The binder covers a patch of loops on L-dopachrome isomerase, where the target's amino terminus lies among aromatic, aliphatic and charged side chains.

Target sequence: MPAFTIKCNVELSKEKATALCKEASKVMADILGKPESFVTVTYEVPLAMTWDGNEEPAAVCMLLSLGTSSPEHNVKVSAKVAELLRKHCGVQPSRYYVEFVDPPRSDLGWNGRTFA

Starting design, a helical minibinder of 94 residues: NERLRRIVEAFKEFAAEAYWQVESSDFSPASRKLLLKIFSEFSKPYMELRDKVNAGEVSEKEARKLIKELRKIKKKIKKELKKAKKELARRLAQ

Modelled complex:
């Protein structure tokens, strides 16, 4: 079940943030080969964020997904994250990180159960 | 339309349980990949039907077309799940 979190110092309107989340949802489902109906995307604006000691547009992202941590997937996701952040937030490709988390099935809960 | 909402909810409930079985089982990599692909085929028409029903923007003809597509894919998911479970059961019995 993919969960993609975007933490970015660019303040977007609700409409623009929602559009980014909807586009990201389709991108992640496609790359990971998982149904979009189980994808969630969050856009957060932190109180403060610096990169290279300044407050220019930057982002830190995380993709949580079961059984999809592979070099091939991670490269594709990173490339698409760079594209999404530039298009929607004006973040340059050198000013983001994305972390990939593939936890044990026992460590992900959903629908009153874990995936164990 | 309450009937259509109940149908959408039934597809959601089916998909939730079937997806859980795929992600929580030790199916072969090939079986897992195939099932997830079929779920992706299910996801698009499901989300379309859900969104249109919630917005009150679906005709009876359009709803019937999407429901038929979803039922066909649901049948395919059930068939492949059954196959994957049998393969897993054989492996565990050894």
């Amino acid at each position: 079940m993919p969960a993609f979190t975007i933490k970015c110092n660019v303040e977007l309107s609700k409409e623009k943030a929602t559009a980014l989340c909807k586009e990201a949802s389709k991108v992640m489902a496609d790359i990971l080969g998982k149904p979009e109906s189980f994808v969630t995307v969050t856009y957060e604006v932190p109180l403060a964020m610096t990169w290279d000691g300044n407050e220019e547009p930057a982002a830190v992202c995380m993709l949580l997904s079961l059984g999809t941590s592979s070099p091939e997937h991670n490269v594709k996701v990173s490339a698409k994250v760079a594209e999404l952040l530039r298009k929607h937030c004006g973040v340059q490709p050198s000013r983001y990180y994305v972390e990939f988390v593939d936890p044990p099935r026992s460590d992900l809960g959903w629908n009153g159960r874990t995936f164990a | 339309n309450e009937r259509l909402r109940r149908i959408v909810e039934a597809f959601k409930e089916f998909a939730a349980e079937a997806y859980w079985q795929v992600e929580s089982s030790d199916f072969s990599p090939a079986s897992r990949k195939l099932l997830l692909k079929i779920f992706s085929e299910f996801s698009k028409p499901y989300m379309e039907l859900r969104d249109k029903v919630n917005a009150g923007e679906v005709s009876e003809k359009e709803a019937r077309k999407l429901i038929k597509e979803l039922r066909k894919i649901k049948k395919k998911i059930k068939k492949e799940l059954k196959k994957a479970k049998k393969e897993l059961a054989r492996r565990l019995a050894q």

The patch includes target Met1, the stretch from Gly33 to Phe38, Leu66, and a segment bearing Arg105, Trp110, Arg113 and Phe115. The binder meets it with its first two helices and the loop between them, and every swap below is in the binder. All structures and binding outcomes here are computed predictions, with no measurements behind them.

## Candidate 1: positions 19 and 36

Swapping tyrosine 19 to glutamate and leucine 36 to aspartate gives a large predicted loss against the starting design. Binder Tyr19 originally rests against target Met1, Pro35 and Phe38, while binder Leu36 grazes the target. The candidate cannot be placed reliably. Acidic groups probably suit this nonpolar spot poorly, though neither swap is tested alone.

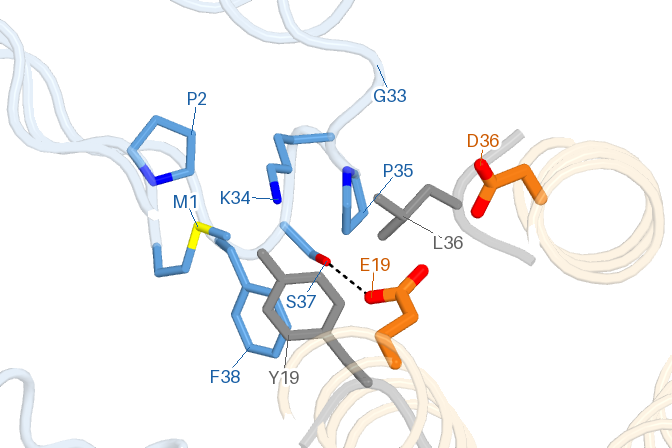
Tyrosine 19 to glutamate and leucine 36 to aspartate near target Met1, Pro35 and Phe38, with old side chains gray, new ones orange and target residues blue. The close-ups each come from a single predicted structure, whose polar contacts are dashed; a bond that most other predictions lack is treated as absent in the text.

## Candidate 2: positions 23 and 39

Changing glutamate 23 to tyrosine and phenylalanine 39 to methionine is predicted to impair binding severely. Beforehand, binder Glu23 forms a salt bridge with target Lys34, and binder Phe39 lies against target Pro35. No dependable binding arrangement emerges, so losing the charge pair is only a possible cause.

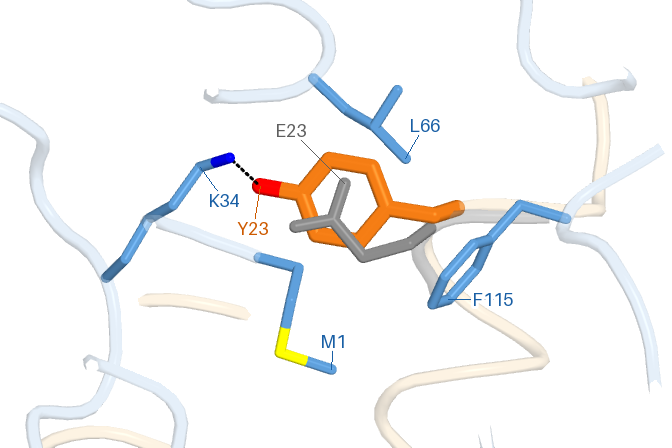
Glutamate 23 to tyrosine near target Lys34, Leu66 and Phe115.

## Candidate 3: position 12

With lysine 12 to tyrosine, predicted affinity increases, and the swap is kept. In the first helix, the lysine has no lasting target contact, whereas the tyrosine leans on target Phe38. The added aromatic contact appears to outweigh a lost one between binder Met47 and target Ser37.

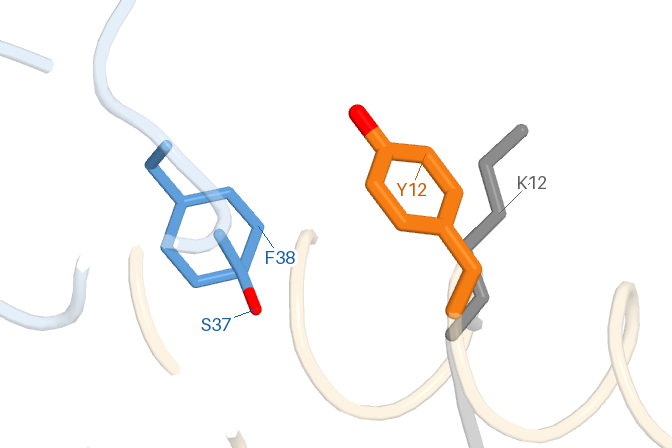
Lysine 12 to tyrosine beside target Ser37 and Phe38.

## Candidate 4: position 39

Phenylalanine 39 to leucine brings a predicted gain and is carried forward. Both side chains reach target Pro35 from the second helix. The smaller leucine may let the binder settle better: binder Tyr19 now touches target Trp110, and hydrogen bonds join binder Ser24 to target Arg105 and binder Ser40 to target Lys34.

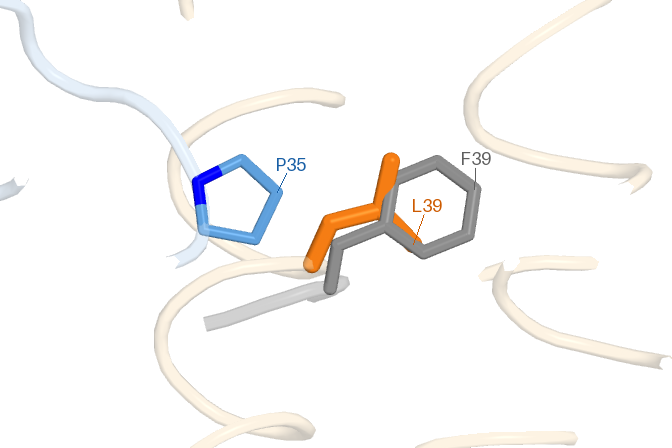
Phenylalanine 39 to leucine beside target Pro35.

## Candidate 5: positions 20 and 45

Together, tryptophan 20 to phenylalanine and proline 45 to valine are predicted to improve binding, and both join the best design so far. Binder Phe20 still nestles among target Trp110, Arg113 and Phe115, and trades tryptophan's hydrogen bond to target Thr114 for packing. Binder position 45 has no steady target contact, but removing proline may stabilize the second helix. Either swap could be responsible.

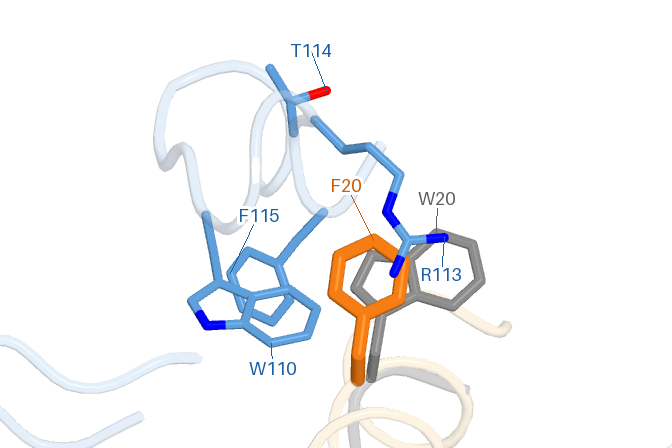
Tryptophan 20 to phenylalanine among target Trp110, Arg113, Thr114 and Phe115.

## Candidate 6: position 20

On swapping phenylalanine 20 to leucine, predicted affinity decreases, so phenylalanine stays. Leucine still meets target Trp110, Arg113 and Phe115 but misses Thr114. Among other shifts, binder Glu23 loses target Leu66. A flat ring probably fills this site better than a smaller, branched side chain.

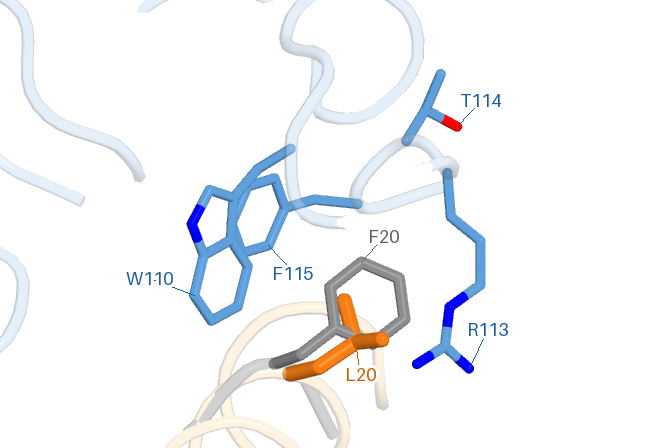
Phenylalanine 20 to leucine among target Trp110, Arg113, Thr114 and Phe115.

## Candidate 7: positions 19 and 20

Tyrosine 19 to phenylalanine with phenylalanine 20 to serine yields a predicted loss. Binder Phe19 keeps the tyrosine's partners and adds target Lys34, but binder Ser20 retains only target Trp110. Lost packing at position 20 is the likelier cause, although the swaps are not separated.

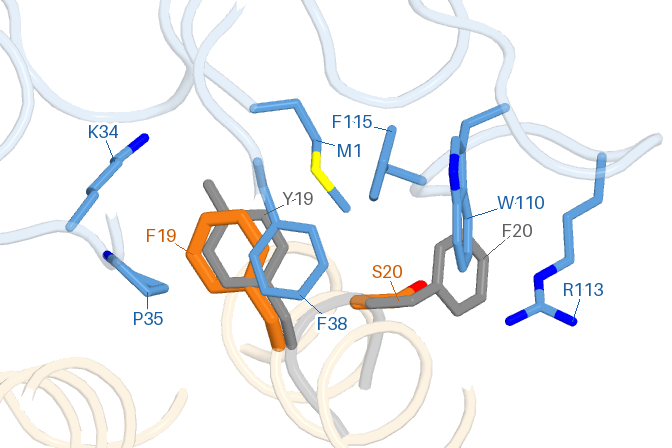
Tyrosine 19 to phenylalanine and phenylalanine 20 to serine near target Pro35, Phe38, Trp110 and Phe115.

## Candidate 8: position 78

Lysine 78 to glutamate leaves predicted affinity essentially unchanged and is not kept. Neither side chain engages the target from this third-helix position, which may explain why reversing the charge matters little.

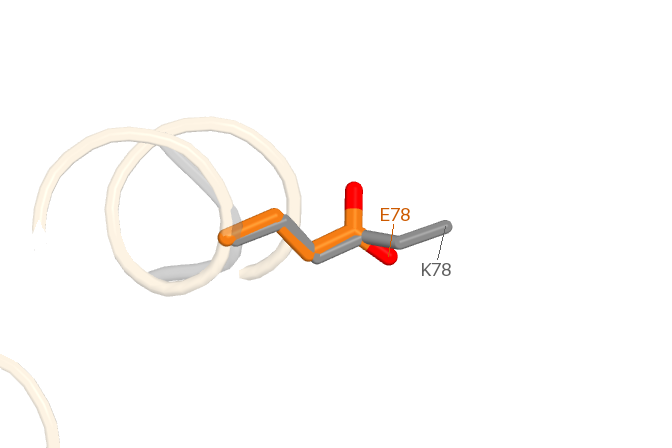
Lysine 78 to glutamate, with no target residue near enough to draw.

## Candidate 9: position 42

Swapping phenylalanine 42 to histidine makes little difference to predicted binding, and phenylalanine remains. Although the second helix forms part of the interface, neither residue makes a persistent target contact here.

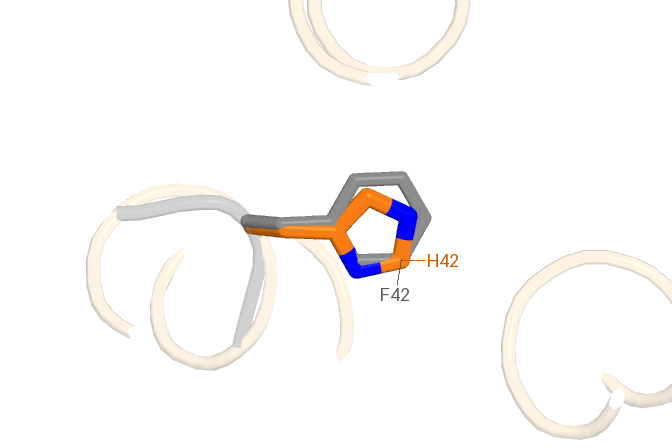
Phenylalanine 42 to histidine, with no target residue close enough to show.

## Candidate 10: positions 26 and 36

With aspartate 26 to asparagine and leucine 36 to lysine, predicted affinity decreases sharply. The salt bridge from Asp26 in the binder's loop to target Arg105 becomes a hydrogen bond, while binder Lys36 brings a positive charge near target Lys34. Binder Ser24 also loses its hydrogen bond to target Arg105. Weaker attraction and new repulsion may both contribute.

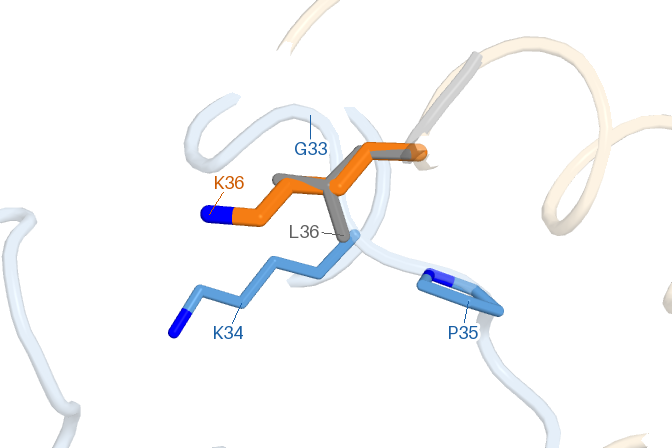
Leucine 36 to lysine near target Gly33, Lys34 and Pro35.

## Candidate 11: position 19

Tyrosine 19 to methionine is predicted to be roughly neutral and is not adopted. Methionine preserves the packing against target Met1, Pro35 and Phe38 and also reaches Lys34. This suggests that nonpolar bulk matters more here than the ring or its hydroxyl.

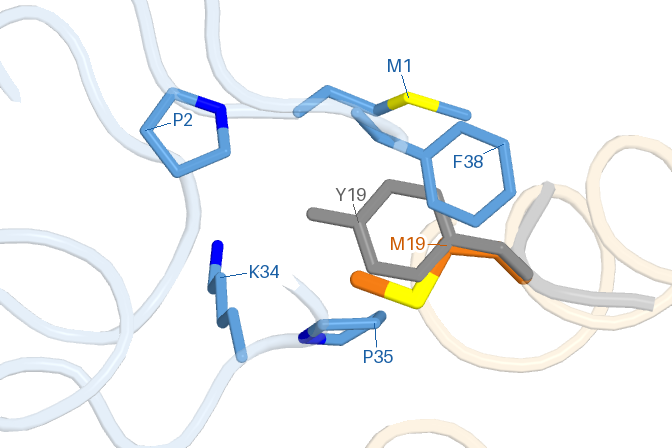
Tyrosine 19 to methionine near target Met1, Lys34, Pro35 and Phe38.

## Candidate 12: positions 31 and 36

Serine 31 to alanine with leucine 36 to methionine produces no clear predicted gain or loss, and neither is retained. Binder position 31 has no steady target contact either way. Methionine, uncharged like leucine, only brushes target Gly33, Lys34 and Pro35.

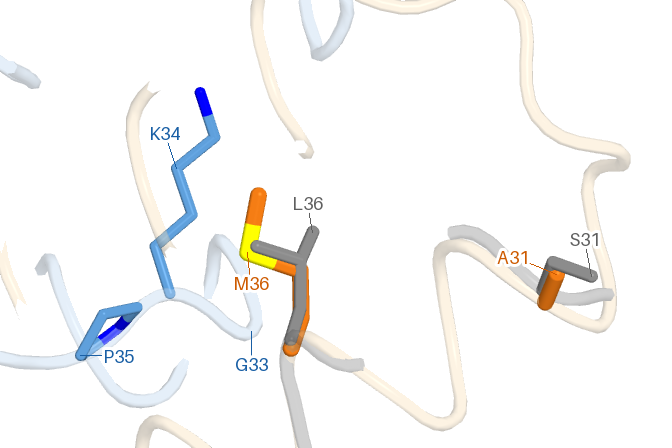
Leucine 36 to methionine and serine 31 to alanine, with target Gly33, Lys34 and Pro35.

## Candidate 13: positions 36 and 64

When leucine 36 to methionine accompanies arginine 64 to lysine, predicted affinity holds about level, and the best design so far stands. Methionine again skims the same target loop, and the conservative third-helix swap neither makes nor breaks a target contact.

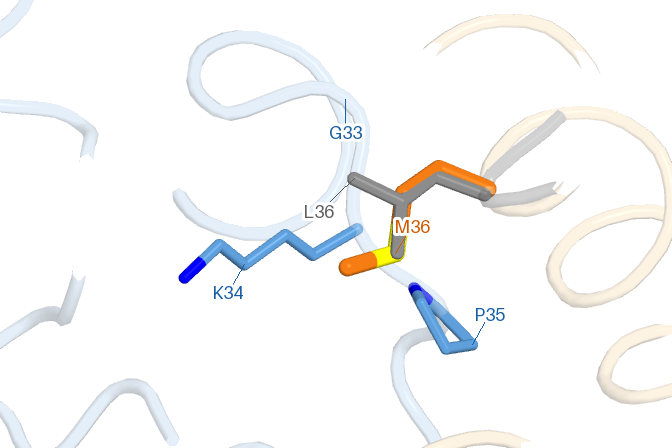
Leucine 36 to methionine beside target Gly33, Lys34 and Pro35.

## Candidate 14: positions 24 and 43

Swapping serine 24 to methionine and serine 43 to lysine causes a large predicted loss. Binder Ser24 had fitted against target Phe115, while binder Ser43 had touched target Pro35 and hydrogen-bonded to target Ser37. Longer side chains may crowd these sites, but the modelled complex is too uncertain to show this or single out one swap.

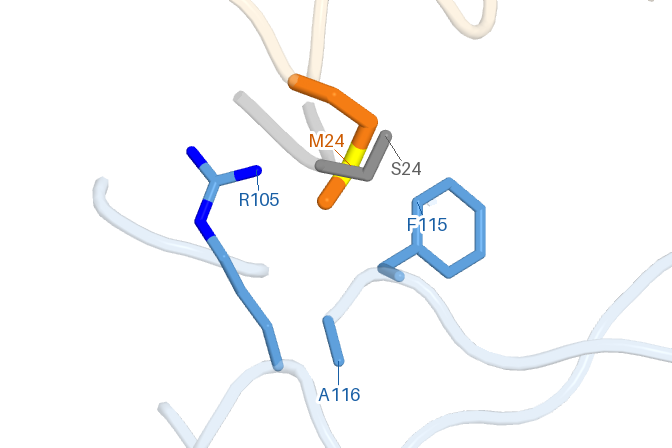
Serine 24 to methionine near target Arg105, Phe115 and Ala116.

## Candidate 15: position 49

Leucine 49 to phenylalanine has no appreciable effect on predicted binding and is set aside. The ring, like the leucine it replaces in the second helix, finds no lasting partner on the target.

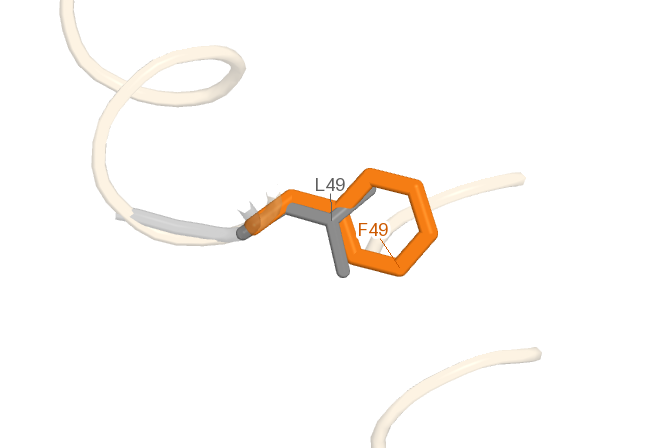
Leucine 49 to phenylalanine, with no target residue within drawing range.

## Candidate 16: position 19

Tyrosine 19 to proline is predicted to impair binding greatly. Proline still touches target Pro35 and Phe38 but loses Met1. Binder Ala15, Glu23 and Ser24 also lose contacts, suggesting that proline, which cannot donate a backbone hydrogen bond, distorts the first helix.

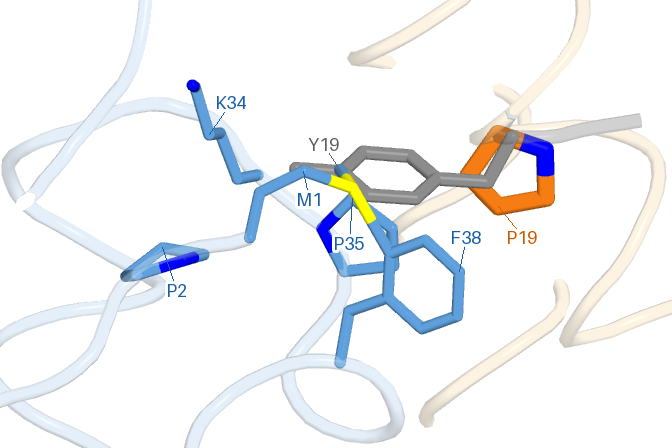
Tyrosine 19 to proline near target Met1, Pro35 and Phe38.

## The resulting design and its interface

The best design overall is candidate 5, which shows a large predicted gain over the start. It carries lysine 12 to tyrosine, phenylalanine 39 to leucine, tryptophan 20 to phenylalanine and proline 45 to valine.

Final sequence: NERLRRIVEAFYEFAAEAYFQVESSDFSPASRKLLLKILSEFSKVYMELRDKVNAGEVSEKEARKLIKELRKIKKKIKKELKKAKKELARRLAQ

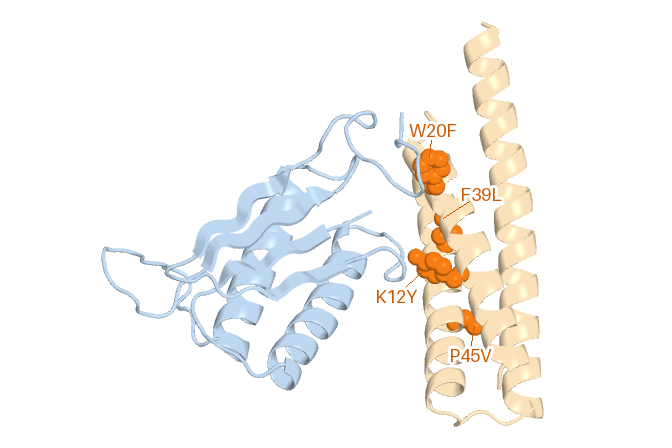
The whole final complex, with the target pale blue, the binder pale orange and side chains that differ from the start as orange spheres.

The predictions favor a first helix that covers the target's nonpolar groups. At binder position 12, that means tyrosine against target Phe38. Binder position 19 takes a large hydrophobic side chain, tyrosine or methionine, over target Met1, Pro35 and Phe38. At binder position 20, phenylalanine does better than leucine against target Trp110 and Phe115. On the second helix, binder Leu39 is preferred to phenylalanine beside target Pro35.

Less certainly, because the evidence comes from paired swaps, the predictions favor acidic binder Glu23 and Asp26 opposite target Lys34 and Arg105, and small serines at binder positions 24 and 43. They disfavor proline at binder position 19 and, again from paired swaps, glutamate there, serine at 20, and either charge at 36.